# Fitting a nanobody to a DUF4406 protein

A surface that mixes charged and oily side chains poses a chemical problem: a binder must cover the oily parts without stripping water from charges it cannot pair. This site on a DUF4406 domain-containing protein from Bacillota has arginines, acidic residues and aromatic rings spread over helices and loops.

The target sequence: MKKLFISQPMRGLKDEEILKAREEIRIKAEKEIGESVELIDSFIEDYPGEINKSIPVWYLGKSIQFLSQADVAYFGGDWRNARGCNIEHEIAVQYGINRLED

The starting nanobody: QVQLQESGGGLVQPGGSLRLSCAASGFTSSWLFSSWVRQAPGEGREWVSTIFGRTDTTYYADSVKGRFTIARDNVKNTLYLLMDSLKSDDTAVYYCARLENPDGDDLYWGQGTQVTVSS

This is the structural model for those sequences.
Amino acid sequence: MKKLFISQPMRGLKDEEILKAREEIRIKAEKEIGESVELIDSFIEDYPGEINKSIPVWYLGKSIQFLSQADVAYFGGDWRNARGCNIEHEIAVQYGINRLED
Amino acid sequence: QVQLQESGGGLVQPGGSLRLSCAASGFTSSWLFSSWVRQAPGEGREWVSTIFGRTDTTYYADSVKGRFTIARDNVKNTLYLLMDSLKSDDTAVYYCARLENPDGDDLYWGQGTQVTVSS
Repeated sequence: MKKLFISQPMRGLKDEEILKAREEIRIKAEKEIGESVELIDSFIEDYPGEINKSIPVWYLGKSIQFLSQADVAYFGGDWRNARGCNIEHEIAVQYGINRLED
Repeated sequence: QVQLQESGGGLVQPGGSLRLSCAASGFTSSWLFSSWVRQAPGEGREWVSTIFGRTDTTYYADSVKGRFTIARDNVKNTLYLLMDSLKSDDTAVYYCARLENPDGDDLYWGQGTQVTVSS
């Protein structure tokens, strides 16, 4: 079963809304790929344990570890206006990870 | 629109206790974490404790484990730091901080509350 990484902006969304959006993306991805996919669980509840100079960069690093497991990366929502999503997208382009895009 | 305001600091003797509060406005229940961070005069900021919004998973710096407890009240939208067995080394300005979304966001910071532990 192919592993799907989802990159989407989460600002202002409640957990229920995030989960709903992920399920909608799964359905779209399966239709486009023509087979079932397994979502990579990319929720991060780890903390560096010290003041980092850039907390967002630390979390992006954790997210990139999840991206490394992907057969396909889906860039959803208003991802083109999200800094982290754009960086993840460039990584997928440069390293040849298959992409789907809204 | 998002604001954090600390309170509850003061002067306390070694071995004493304090409870710090951090009132949040403009935040939702969907946030990644909240933290307490302290800064002594002439020192860098030192992380104290973190609580995650989804599961209440907590982390503590080794220097405060067993003495400090981080907690929250979602009804009041308030973060707490219960400080017991205070030492002179705990003297600092204590800040609360919150991250709602790691993608593109920076931390939101309060203005701080002074804790002084002196005999």

All structures and binding effects here are computed predictions, not measurements. Each trial modifies the best design so far, called the template. Residues are numbered sequentially along each chain, and CDR1 to CDR3 are the nanobody's variable loops.

## Trial 1: Gly104→Asp

Q: What happens when a CDR3 glycine becomes aspartate?

A: Predicted binding is much stronger. Gly104 only grazes target Arg11 and Arg83, whereas Asp104 forms a salt bridge, a pairing of opposite charges, with Arg11. Binder Asp103 and Asp105 also gain bridges to Arg83, suggesting that the whole acidic stretch fits better. This design becomes the template.

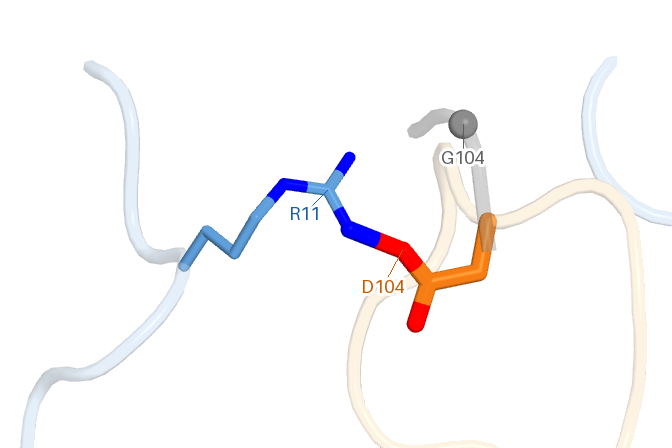
Gly104→Asp beside target Arg11, with the old binder laid onto the new pose, the old side chain gray, the new one orange and the target blue. Dashes in these pictures mark polar contacts in a single prediction; only those that persist from model to model count as bonds in the text.

## Trial 2: Ser30→Asp

Q: How does aspartate fare in CDR1?

A: Computed binding drops sharply. Ser30 hydrogen-bonds to target Asp15 and the Leu13 backbone. Asp30 keeps a bond to the Asp15 backbone but brings its negative charge close to that acidic side chain. Repulsion probably contributes, despite a new salt bridge from binder Arg54 to Asp15.

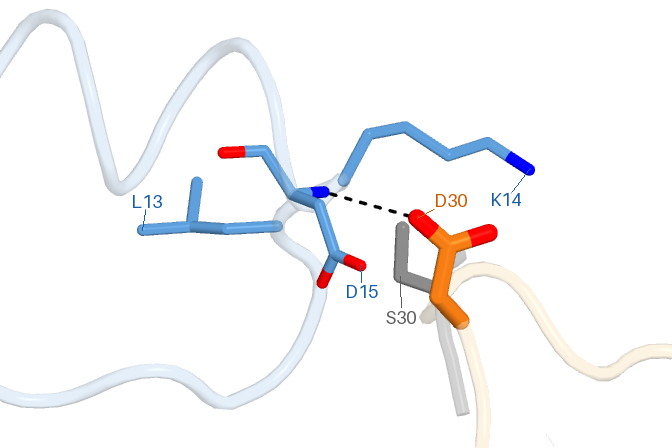
Ser30→Asp with target Leu13, Lys14 and Asp15.

## Trial 3: Ser34→Met/Thr57→Arg

Q: What do longer side chains do in CDR1 and CDR2?

A: The design ranks lower. Thr57 hydrogen-bonds to target Glu45, while Arg57 hardly reaches it, so an opposite charge does not guarantee a salt bridge. Neither Ser34 nor Met34 touches the target consistently. The lost bond may matter, but the substitutions' effects cannot be separated.

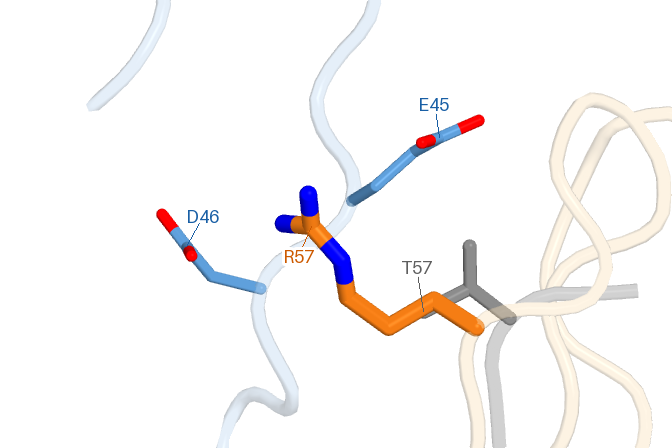
Thr57→Arg with target Glu45 and Asp46.

## Trial 4: Asn101→Asp

Q: What if a CDR3 amide becomes an acid of similar shape?

A: The modelled interface deteriorates greatly. Both residues rest against target Arg11, and Asp101 adds hydrogen bonds to the target backbone at Met10 and Arg11. However, binder Arg54 loses its salt bridge to target Glu45, and binder Asp103 stops packing against target Arg83. Such losses may outweigh the local gain.

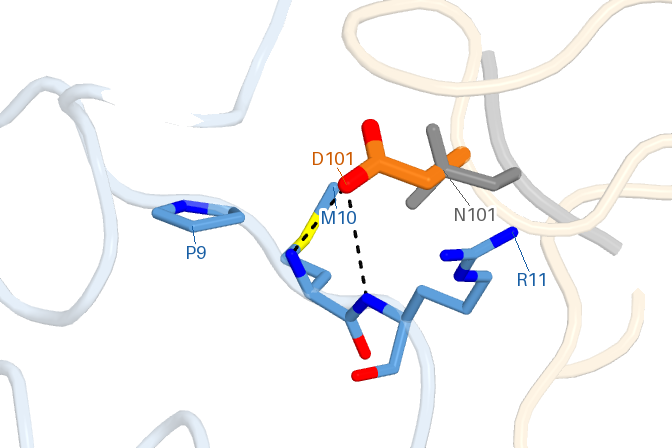
Asn101→Asp with target Pro9, Met10 and Arg11.

## Trial 5: Gly53→Arg/Asp56→Gly

Q: How does CDR2 respond to gaining an arginine and shedding an aspartate?

A: Computed binding goes up. Gly53 merely brushes target Asp15, but the long, positive Arg53 forms a salt bridge with it. Binder position 56 has no lasting contact before or after. Binder Ser30 gives up several contacts and now bonds to the target Leu13 backbone through its side chain. The bridge is a plausible cause, though removing Asp56 may also help. Both substitutions join the template.

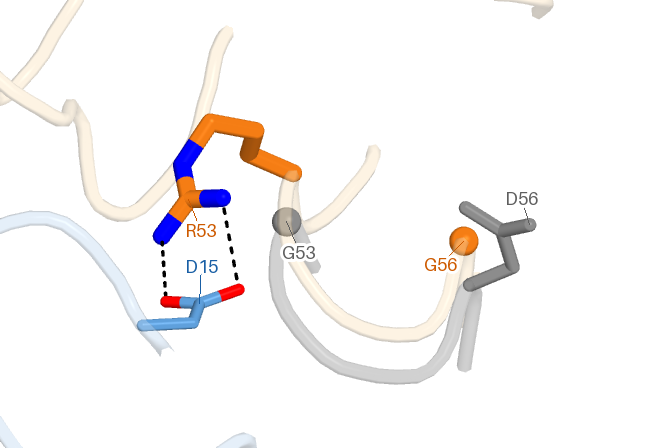
Gly53→Arg/Asp56→Gly with target Asp15.

## Trial 6: Trp31→Pro

Q: What does proline do in place of a CDR1 tryptophan?

A: It is predicted to weaken binding greatly. Neither residue has a steady target contact, yet binder Ser30 loses its bond to target Leu13, and binder Phe33 leaves target Tyr47. Proline's restricted backbone, or the missing tryptophan bulk, may reshape the loop.

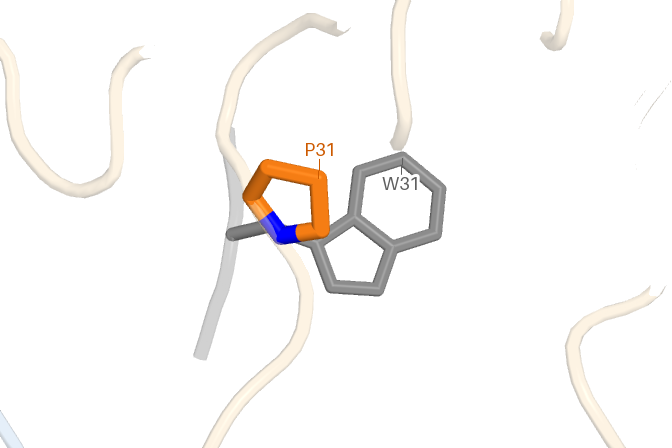
Trp31→Pro, with no target residue near enough to draw.

## Trial 7: Phe33→Gly/Asn101→Gly

Q: What follows from placing glycines in CDR1 and CDR3?

A: The design ranks far lower. In the template, Phe33 lies against target Tyr47 and Tyr59, and Asn101 against target Arg11. The variant cannot be placed reliably on the target, so its contacts are unknown. Lost packing and floppier loops are reasonable suspects.

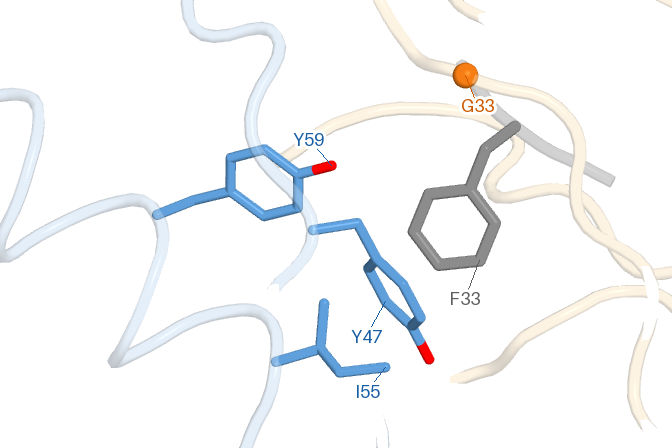
Phe33→Gly with target Tyr47, Ile55 and Tyr59.

## Trial 8: Asn101→Asp

Q: How does this CDR3 substitution behave in the template carrying Arg53 and Gly56?

A: Predicted binding is weaker. Asp101 again keeps asparagine's contact with target Arg11 and adds bonds to the target backbone, while binder Asp103 loses its packing and salt bridge with target Arg83. That pair suffers in both trials, suggesting that an acid here unsettles the loop.

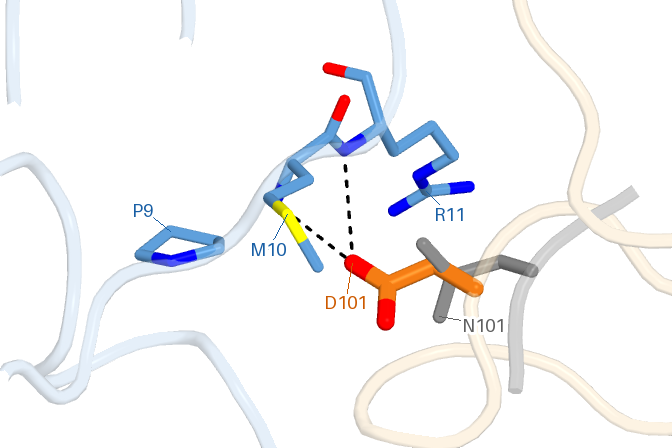
Asn101→Asp beside target Pro9, Met10 and Arg11.

## Trial 9: Ser30→Glu/Phe33→Leu

Q: How do glutamate and leucine fare together in CDR1?

A: Computed binding falls steeply. Glu30 touches target Lys14 but lacks serine's bond to the target Leu13 backbone. Leu33 keeps phenylalanine's contact with target Tyr47 but misses target Tyr59, perhaps because it is too small to span both. Either substitution could be responsible.

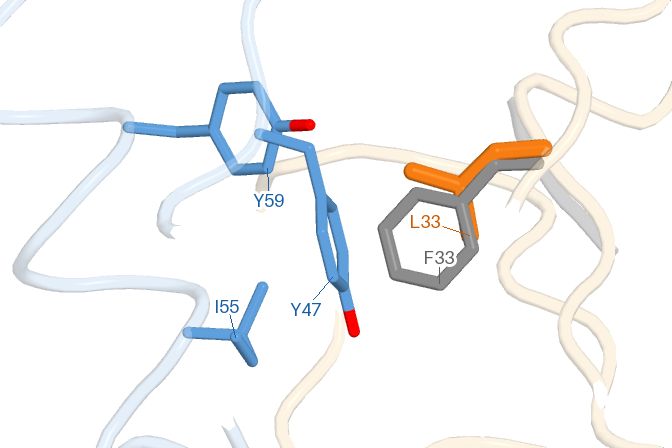
Phe33→Leu with target Tyr47, Ile55 and Tyr59.

## Trial 10: Asp103→Trp

Q: What if a large aromatic replaces this CDR3 acid?

A: Predicted binding is far weaker. Asp103 forms a salt bridge with target Arg83 and a hydrogen bond to the target Gly84 backbone. Trp103 loses both, keeping a backbone bond to Arg83 and settling against target Met10 and Ser63. The new packing apparently cannot replace the carboxylate.

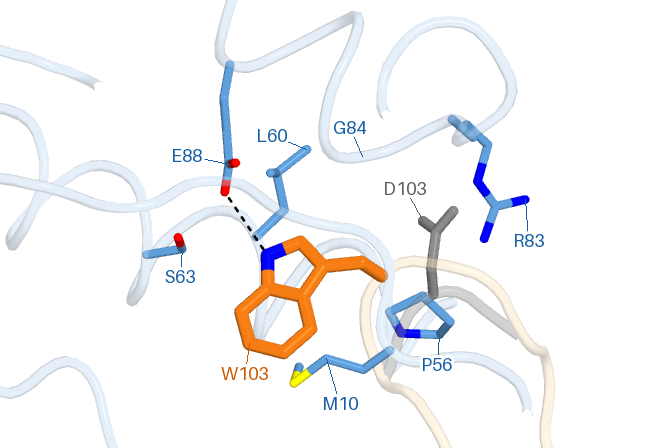
Asp103→Trp with target Met10, Pro56, Leu60, Ser63, Arg83, Gly84 and Glu88.

## Trial 11: Leu99→Tyr/Asn101→Gly

Q: What comes of enlarging one CDR3 side chain and removing another?

A: The modelled interface deteriorates markedly. Tyr99 retains leucine's contact with target Ile55 and adds target Tyr59, but Gly101 loses asparagine's hold on target Arg11. Binder Asp103 also sheds contacts with target Arg83. The loop seems to rearrange, and either substitution could drive that.

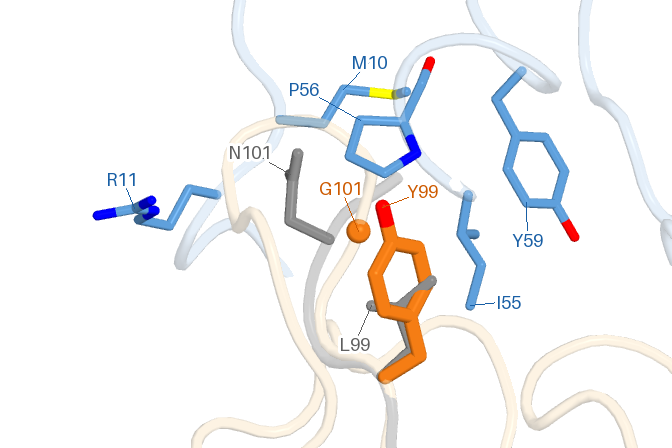
Leu99→Tyr/Asn101→Gly with target Met10, Arg11, Ile55, Pro56 and Tyr59.

## Trial 12: Arg53→His

Q: How does histidine compare with arginine in CDR2?

A: It ranks much lower. The salt bridge to target Asp15 disappears, and His53, shorter and mostly neutral, finds no steady partner. This supports the inference that Arg53 contributes to the gain in trial 5.

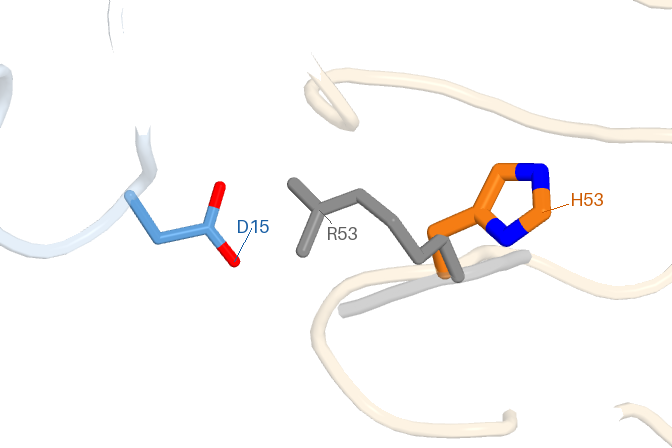
Arg53→His with target Asp15.

## Trial 13: Ser29→Arg/Thr50→Ile

Q: What do a CDR1 arginine and a CDR2 isoleucine do together?

A: Computed binding goes down. Binder position 29 makes no steady contact in either form. Ile50 keeps threonine's contact with target Tyr47 and adds target Pro48, but Tyr47 loses its packing with binder Phe33 and its hydrogen bond with binder Trp47. Crowding is possible, though Arg29 may also contribute.

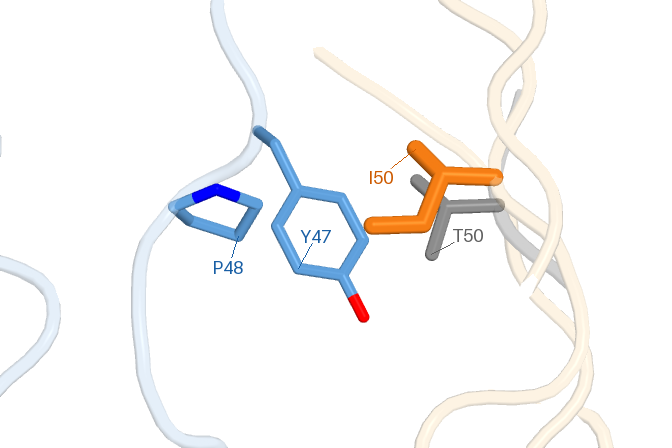
Thr50→Ile with target Tyr47 and Pro48.

## Trial 14: Asp105→Tyr

Q: What is the effect of tyrosine at this CDR3 position?

A: The substitution is predicted to weaken binding substantially. Tyr105 trades aspartate's salt bridge with target Arg83 for packing against target Pro56 and Leu60. Binder Asp103 loses its bridge to Arg83 too, so the cost probably comes from leaving that charge poorly paired.

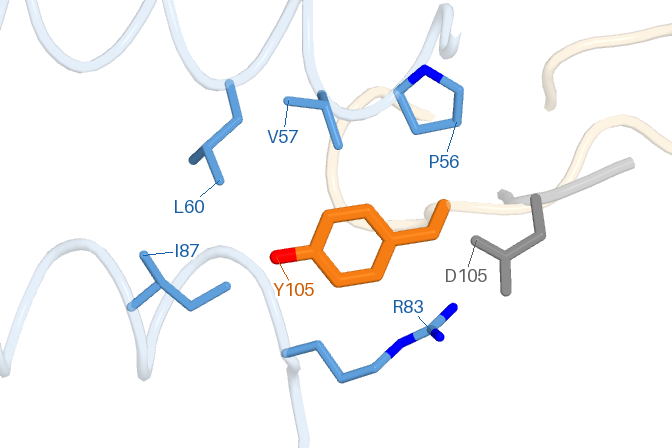
Asp105→Tyr with target Pro56, Val57, Leu60, Arg83 and Ile87.

## Trial 15: Arg53→Gly/Asp104→Tyr

Q: What if CDR2 regains its glycine while CDR3 takes a tyrosine?

A: This variant ranks far below the template. The substitutions remove the side chains that bridge to target Asp15 and Arg11, a likely explanation. No dependable binding arrangement emerges, however, so the new contacts cannot be described.

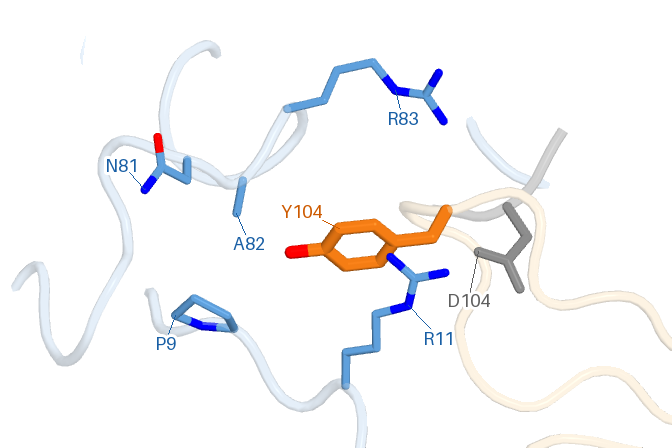
Asp104→Tyr with target Pro9, Arg11, Asn81, Ala82 and Arg83.

## Trial 16: Thr50→Ser

Q: What does removing a methyl group from CDR2 do?

A: Predicted binding weakens. Serine, like threonine, sits against target Tyr47, and the only contact lost is binder Ser30's bond to the target Leu13 backbone. The contacts do not clearly explain this result.

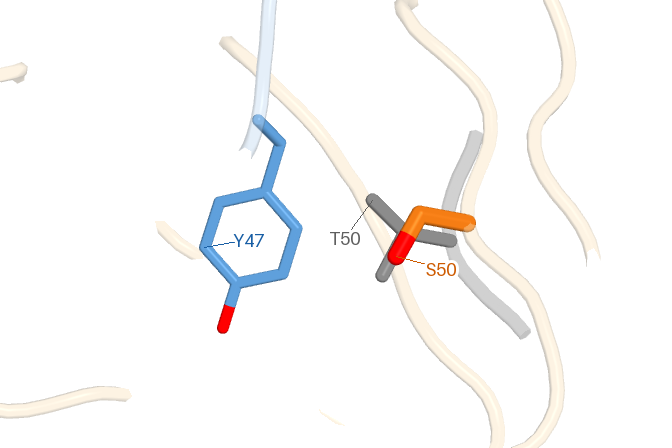
Thr50→Ser with target Tyr47.

## Trial 17: Thr50→Met/Asn101→Ser

Q: How does methionine in CDR2 combine with serine in CDR3?

A: The modelled interface deteriorates severely. Met50 keeps threonine's contact with target Tyr47 and reaches target Ile51, while binder Phe33 and Trp47 lose Tyr47. Ser101 touches target Met10 instead of Arg11. Methionine may displace the aromatic cluster, but its effect is not isolated.

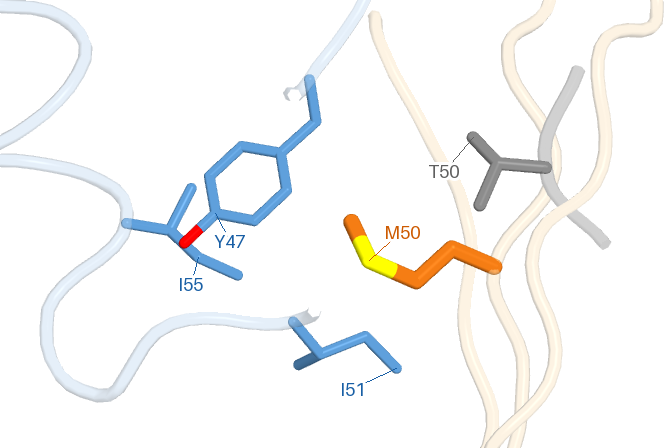
Thr50→Met with target Tyr47, Ile51 and Ile55.

## The final design: Gly53→Arg/Asp56→Gly/Gly104→Asp

The best design is the template from trial 5. It ranks far above the starting nanobody, and its interface is predicted with confidence.

Its sequence: QVQLQESGGGLVQPGGSLRLSCAASGFTSSWLFSSWVRQAPGEGREWVSTIFRRTGTTYYADSVKGRFTIARDNVKNTLYLLMDSLKSDDTAVYYCARLENPDDDDLYWGQGTQVTVSS

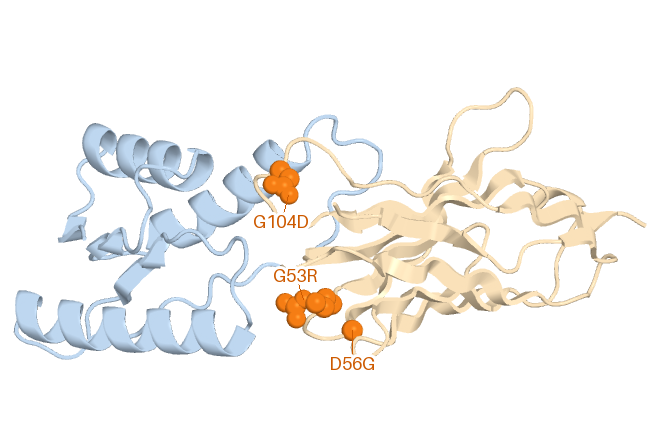
The whole final complex, with the target pale blue, the binder pale orange and the side chains that differ from the start as orange spheres.

## What this target wants

The predictions favor well-placed charges around an aromatic core. In CDR3, they favor aspartates at binder positions 103 and 105 for target Arg83, and at 104 for target Arg11, with neutral asparagine at binder position 101. In CDR2, long positive side chains fit: binder Arg53 pairs with target Asp15, and binder Arg54 with target Glu45.

In the core, binder Phe33, Trp47, Phe52 and Tyr59 gather around target Tyr47, with threonine the best of the residues tried at binder position 50. Binder Leu32, Phe33 and Pro102 cover target Tyr59, while binder Leu99 and Leu107 give target Ile55 nonpolar partners.

On the binder, the predictions argue against acids at 30 or 101, aromatics replacing the CDR3 aspartates, proline at 31 and, less certainly, smaller residues at 33. Extra local contacts often come with losses elsewhere, so each substitution is best judged across the whole modelled interface.